# A helical minibinder against bacterial uridine kinase

An arginine projects from a loop of bacterial uridine kinase, offering charge and hydrogen bonds beside a largely helical binding surface. A 75-residue minibinder is modelled across this site. All structures and binding outcomes here are computed predictions, not measurements.

Target sequence: MHSDIKNNIQHLLDTRQRQILGIVGAPGAGKSTLVAQIVEHFGSQVVVLPMDGFHLADAELRRLGRDQRKGAPDTFDAAGFVSLLSRVRHQTDEVIYAPEFDRSLEAGIAGSIAIAPETPLVIAEGNYLLLQTGAWRHVRPLLDASWYVDVDEVLRMPRLIERHVQFGRTPEAARAWVMASDEPNARLIEQCKPLADWLVPWA

Starting binder: MTPMQRLKAELEKYADEIIASASKISAKELEELIRSLESRAQGAKEMGFDPSYYELFKSVTEQAYEIRRALDAAQ

A model of the two together, with the target as the first chain:
């Protein structure tokens, strides 16, 4: 893990007050890998609150007519995420429980992540935390700092294509889906890049 | 270039690649892709995005429909 990342996390911890760090980036940028390295180094001082646990259930997506764009900004319970993040910001005594996304079920599971009141750093991690439309616009004021994971497209694109191939698509279909789904989402996220406090160079 | 102008130019580049891929995938995969593109155009409209952002997906969708119709006629 780059020394600047360690130092910046340590500066947040040195405040001696609950800090909420947002880690943002396009699909395939490696946000979860960066977060895993931070957790490995800082241990129990850090807890992760992933946005992905707030995916709307498939039945609700079908009811809304959104099941064919799962992963887009309007396929999450953004207001629910904002509400939970506000509770985290103002936490005093009780443990806060957050949902976690289960890849095999493709759904969030309630009560999966325990956020203890004594944990000094909460990392909110997700694609749309700096988006300025709808309920997403309320996330940024709840963050103490925001980091954009910036990675070379030459590295990100093959990762996305391989992910779709691993889920059973042909290489041609995988490329088409990356371009039809992941890349439009990436462009929305990239528009928010100037709002981040730090652009993390991440290979 | 403004951020929106850059976004549009990048999406136009990717639209050409989507169209090229559509001729090389199965009819089932193409139908799923078409439904996703239609859904994204509708979602962007509902969220109040600039028409130039979502009109690209509509154009790509229409071309993908033409390819599917050609595949169906060839059976």
């Amino acid at each position: 893990m780059h020394s600047d990342i360690k130092n910046n996390i340590q500066h947040l911890l040195d405040t001696r007050q609950r800090q909420i760090l947002g880690i943002v980036g396009a699909p395939g940028a490696g946000k979860s890998t960066l977060v895993a390295q931070i957790v490995e180094h800082f241990g129990s001082q850090v807890v992760v609150l992933p946005m992905d646990g707030f995916h709307l259930a498939d039945a609700e997506l079908r009811r809304l007519g959104r099941d064919q764009r799962k992963g887009a900004p309007d396929t999450f319970d953004a207001a629910g995420f904002v509400s939970l993040l506000s509770r985290v910001r103002h936490q005093t005594d009780e443990v806060i429980y957050a949902p976690e996304f289960d890849r095999s079920l493709e759904a969030g599971i309630a009560g999966s992540i325990a956020i203890a009141p004594e944990t000094p750093l909460v990392i909110a991690e997700g694609n749309y935390l700096l988006l300025q439309t709808g309920a997403w616009r309320h996330v940024r004021p709840l963050l103490d700092a925001s980091w954009y994971v910036d990675v070379d497209e030459v590295l990100r694109m093959p990762r996305l294509i391989e992910r779709h191939v691993q889920f059973g698509r042909t290489p041609e279909a995988a490329r088409a889906w990356v371009m039809a789904s992941d890349e439009p989402n990436a462009r929305l996220i990239e528009q928010c890049k100037p709002l981040a406090d730090w652009l993390v160079p991440w290979a | 270039m403004t951020p929106m102008q850059r976004l549009k130019a990048e999406l136009e580049k990717y639209a050409d690649e989507i169209i090229a891929s559509a001729s090389k995938i199965s009819a089932k995969e193409l139908e799923e892709l078409i439904r996703s593109l239609e859904s994204r155009a509708q979602g962007a409209k509902e969220m109040g995005f600039d028409p130039s952002y979502y009109e690209l997906f509509k154009s790509v969708t229409e071309q993908a429909y033409e390819i599917r119709r050609a595949l169906d006629a060839a059976q």

Binder helix 2 meets this arginine, target R69, through S39, R40 and E46, and also lies against target W177. Helix 1 follows the target from E172 to Q191, while helix 3 reaches target P184 and L188. Each variant carries substitutions in the binder and is compared with the baseline, the best design so far.

## Helix 2 and its neighbours

Consider I25→R with E32→L, which is predicted to hurt binding. Position 25 keeps target E172 but loses A173, and leucine cannot form the salt bridge that binder E32 makes with target R169. The pose shifts, drawing binder L33 off target A176 and W177. Either substitution could be responsible.

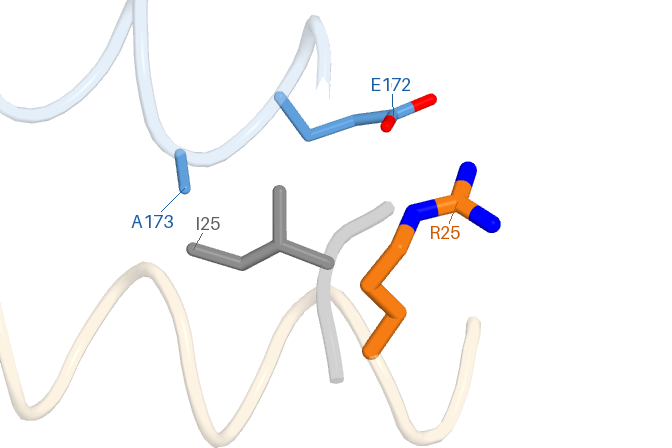
I25→R beside target E172 and A173, with the old side chain gray, the new one orange and target residues blue. The close-ups each come from a single predicted structure, whose polar contacts are dashed; a bond that most other predictions lack is treated as absent in the text.

According to the prediction, R35→Q makes the binder about as good at holding the target as before. Both side chains rest against target Q68, suggesting that this contact needs no positive charge. The starting design remains the baseline.

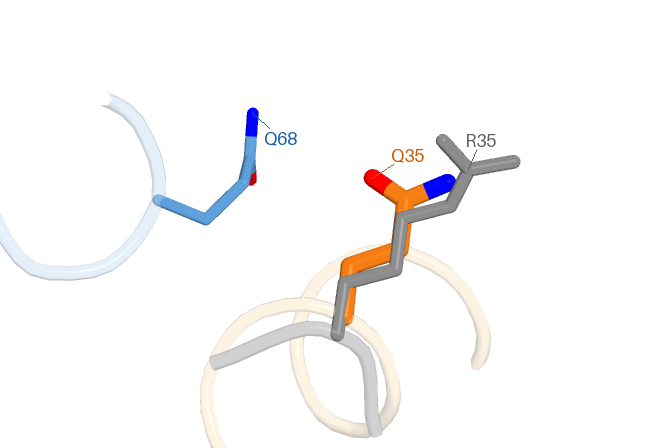
R35→Q beside target Q68.

I18→T with R40→Y weakens predicted binding. The smaller threonine loses isoleucine's contacts with target M179 and A180. Tyrosine still meets target R69 and S181 and adds A72, but lacks arginine's hydrogen bond to S181. The salt bridge to target R169 also disappears.

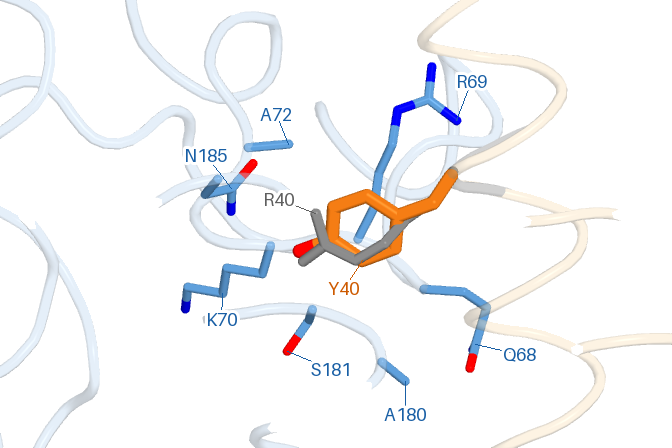
R40→Y among target R69, A72, S181 and their neighbours.

Introducing S39→D is expected to lower binding sharply. Serine fits against target Q68 and R69, hydrogen bonding to R69 through both backbone and side chain. Aspartate might seem a natural partner for arginine, yet the variant cannot be placed reliably. The position probably requires the hydroxyl's size and geometry.

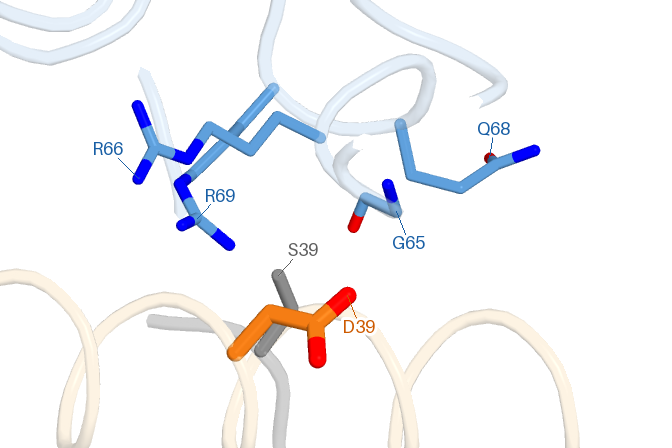
S39→D near target G65, R66, Q68 and R69.

For L33→M with R40→M, the computed consequence for complex formation is a large loss. In the baseline, binder L33 covers target A176 and W177, and binder R40 hydrogen bonds to target S181, which methionine cannot do in the same way. No dependable arrangement emerges, and the effects cannot be separated.

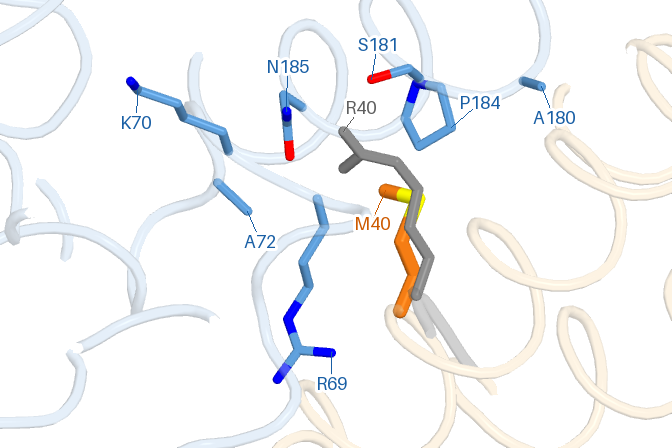
R40→M among target R69, A180, S181 and nearby residues.

Modelled binding after E29→D and G43→E deteriorates greatly, leaving no trustworthy pose. Binder E29 originally touches target A173, while binder G43 just grazes target R69 and D74. Glutamate at position 43 may crowd that loop and repel D74, although shortening residue 29 could also contribute.

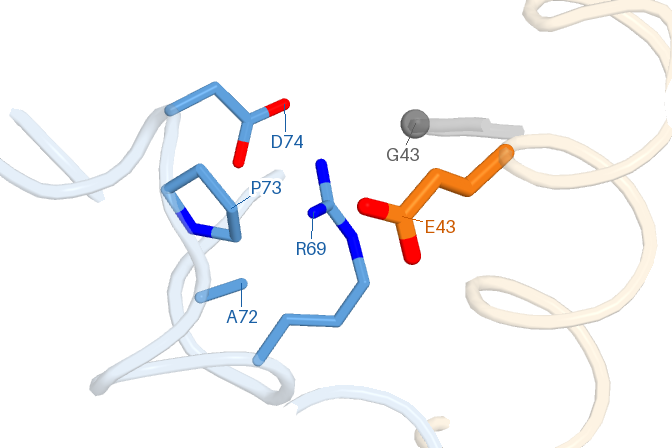
G43→E facing target R69, A72, P73 and D74.

## Helix 1 and the following loop

Consider next L11→A with I25→H, which is predicted to help binding greatly. Alanine gives up leucine's contact with target P184, and histidine keeps target E172 but not A173. Elsewhere, binder P3 reaches target E190 and binder Y14 reaches target A176. A smaller residue 11 may let helix 1 settle differently. This variant becomes the baseline.

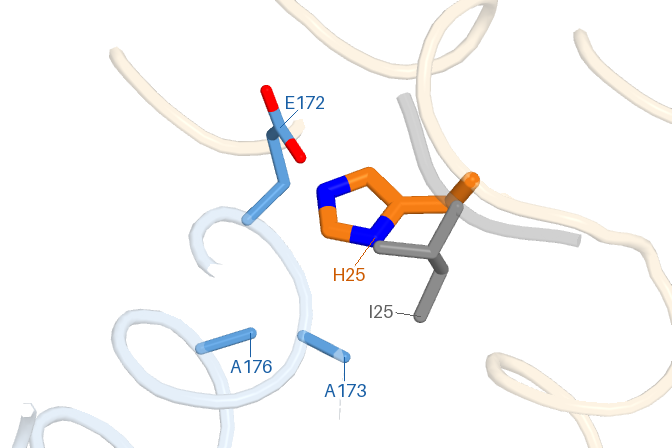
I25→H beside target E172, A173 and A176.

In the prediction, H25→I makes the binder better at holding the target. Either residue touches target E172, but binder E29 now hydrogen bonds to target T170, and binder L37 meets target S181. The reversion is kept. Since this baseline differs from the start only by L11→A, the net gain belongs to the alanine.

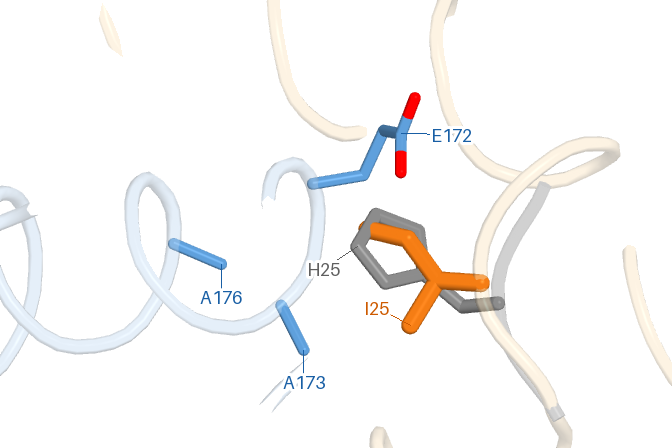
H25→I beside target E172, A173 and A176.

## Along the target helices

Combining Y14→F, E32→L and S36→R severely weakens predicted binding, and no reliable complex forms in the model. The substitutions remove a hydroxyl near target A176, M179 and A180, the salt bridge to target R169, and a serine that hydrogen bonds to the backbone of target Q68. Arginine may be too large for that serine's place beside target W177, though it is not tested alone.

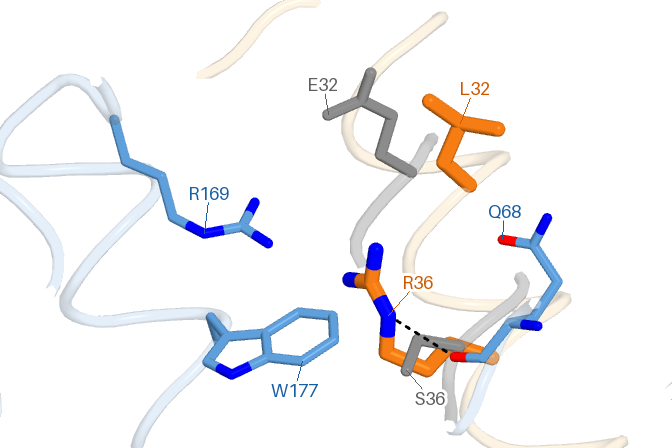
S36→R and E32→L with target Q68, R169 and W177.

Introducing L7→R, E17→D and Y54→E is expected to lower binding substantially. Position 7 leaves target P184 and R187, position 54 also leaves P184, and position 17 keeps target M179 but loses its salt bridge to R175. Binder P3 detaches as well. Charged residues plausibly suit the nonpolar proline ring poorly, and binder R7 may repel target R187.

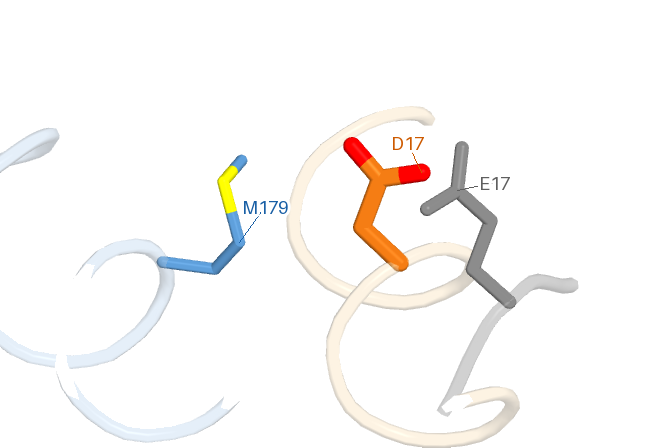
E17→D near target M179, with the old binder laid onto the new pose.

The computed consequence of A22→M for complex formation is a loss. Neither residue holds a steady contact with the target, so the effect appears indirect. Binder P3 loses target R187, E190 and Q191, and new contacts made by binder S21, Y53 and F57 apparently do not compensate.

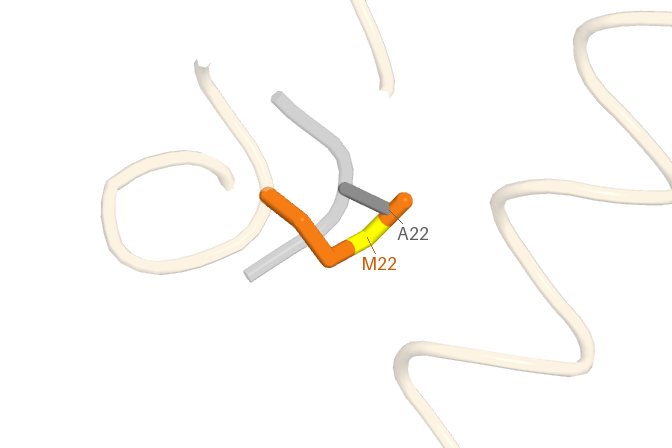
A22→M, with no target residue close enough to be drawn.

Predicted binding after A22→M together with L33→I remains comparable to the baseline, which is retained. Residue 22 still makes no steady contact, while isoleucine keeps target A176 and W177 but loses A180. Set against the preceding variant, L33→I seems to offset the methionine's cost, although binder P3 is again detached.

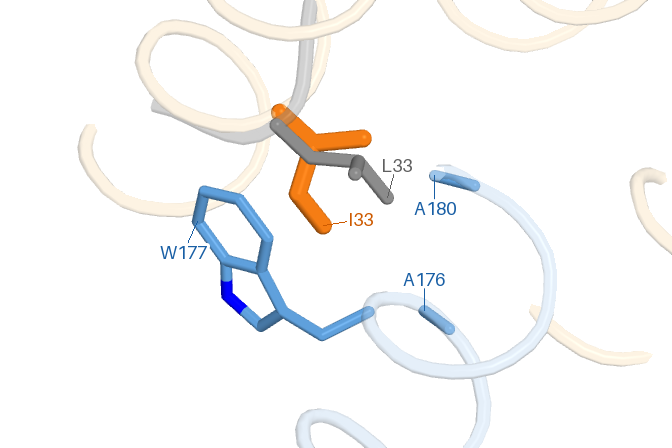
L33→I against target A176, W177 and A180.

## The edges of the interface

Take K13→M, K24→Y and M47→L, which together are predicted to hurt binding. Position 13 sheds a like charge near target R175 but loses M179. Tyrosine keeps target E172, and leucine preserves the contacts with target P73, D74 and T133. The cost may lie elsewhere, since binder R6 loses a salt bridge to target E153.

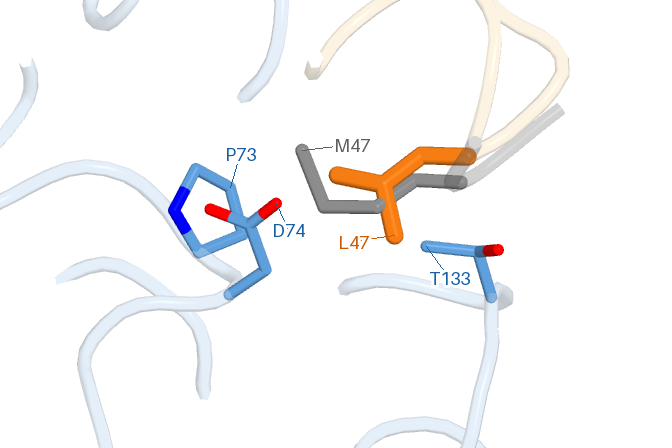
M47→L beside target P73, D74 and T133.

According to the prediction, K28→E, F49→L and F57→M leave the binder's hold roughly unchanged. Position 28 stays clear of the target, position 49 keeps target L188 while losing L131 and T133, and position 57 trades target A180 and P184 for M179. Neither aromatic ring seems essential in this combination, which is not carried forward.

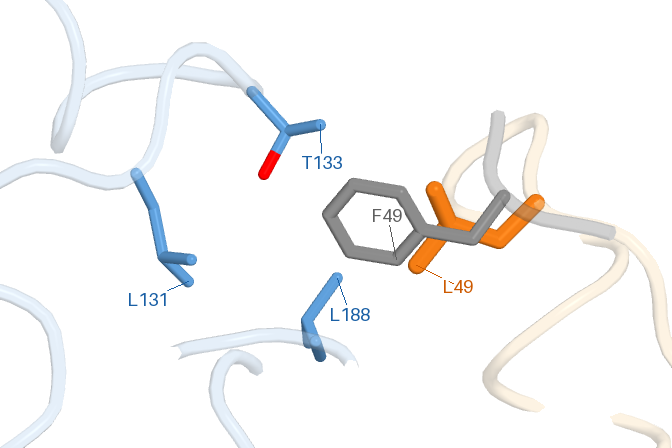
F49→L near target L131, T133 and L188.

## Where helices 1 and 2 meet

Together, A22→M, S23→T and L33→I improve predicted binding, and all are kept. Methionine brushes target A176, isoleucine retains only target W177, and binder M4, L7 and I25 gain target P184, E183 and A173, respectively. Only S23→T distinguishes this variant from the earlier neutral pair, so threonine appears helpful in this background. It has no steady target contact that would explain why.

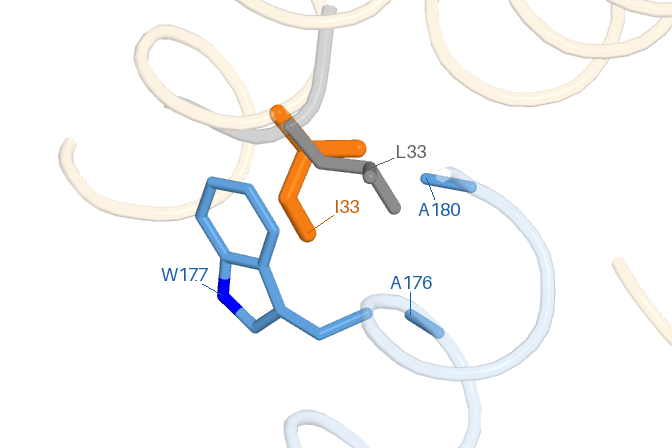
L33→I with target A176, W177 and A180.

Introducing I25→D and L37→M is expected to lower binding markedly. Methionine retains leucine's contact with target A180, whereas aspartate loses target E172 and A173, and binder P3 comes away from the target. Repulsion between the aspartate and target E172 is a plausible cause, though the pair does not isolate it.

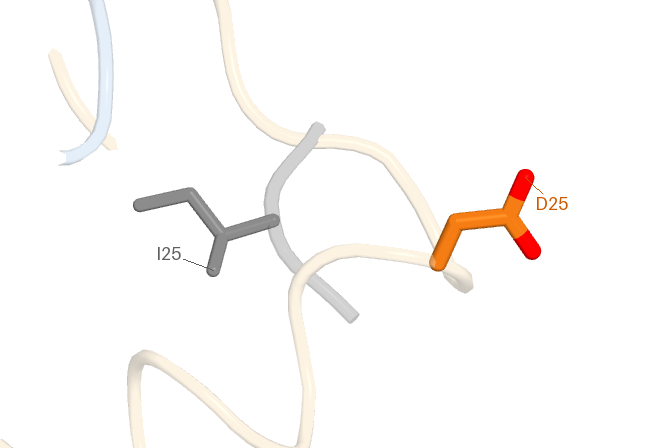
I25→D, with the old binder laid onto the new pose and no target residue close enough to be drawn.

## The interface as a whole

The best design carries L11→A, A22→M, S23→T and L33→I, and its predicted binding is far better than at the start, with a confidently modelled interface.

Final binder: MTPMQRLKAEAEKYADEIIASMTKISAKELEEIIRSLESRAQGAKEMGFDPSYYELFKSVTEQAYEIRRALDAAQ

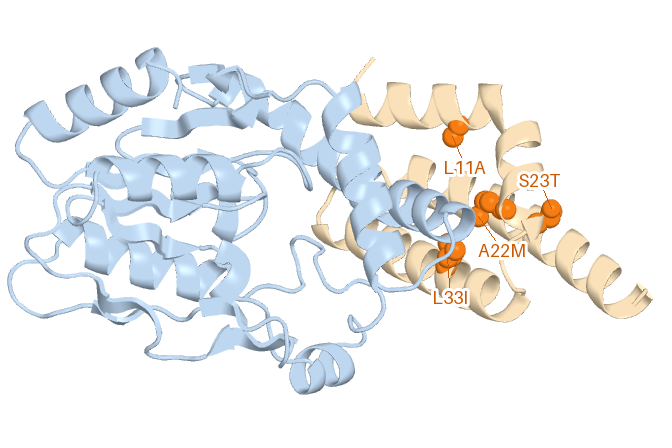
The final complex, with the target pale blue, the binder pale orange and side chains that differ from the start as orange spheres.

At the target's Q68 and R69 loop, the predictions favor small hydrogen-bonding residues: serine at binder position 39 and, less certainly, at 36. Binder G43, R40 and the E46 salt bridge to target R69 accompany them. Along the target helices, they favor nonpolar side chains, with binder L7 and Y54 on target P184, binder I18 on target M179, binder I25 on target E172 and A173, and binder I33 on target W177. Alanine is preferred to leucine at binder position 11, while methionine at 22 is favored only alongside T23 and I33.

Binder positions 35, 49 and 57 appear more tolerant. The clearest substitution to avoid is aspartate at 39. On the weaker evidence of combined substitutions, the predictions also disfavor new charges at binder positions 7, 25, 36, 43 and 54, and the removal of binder E32 or R40.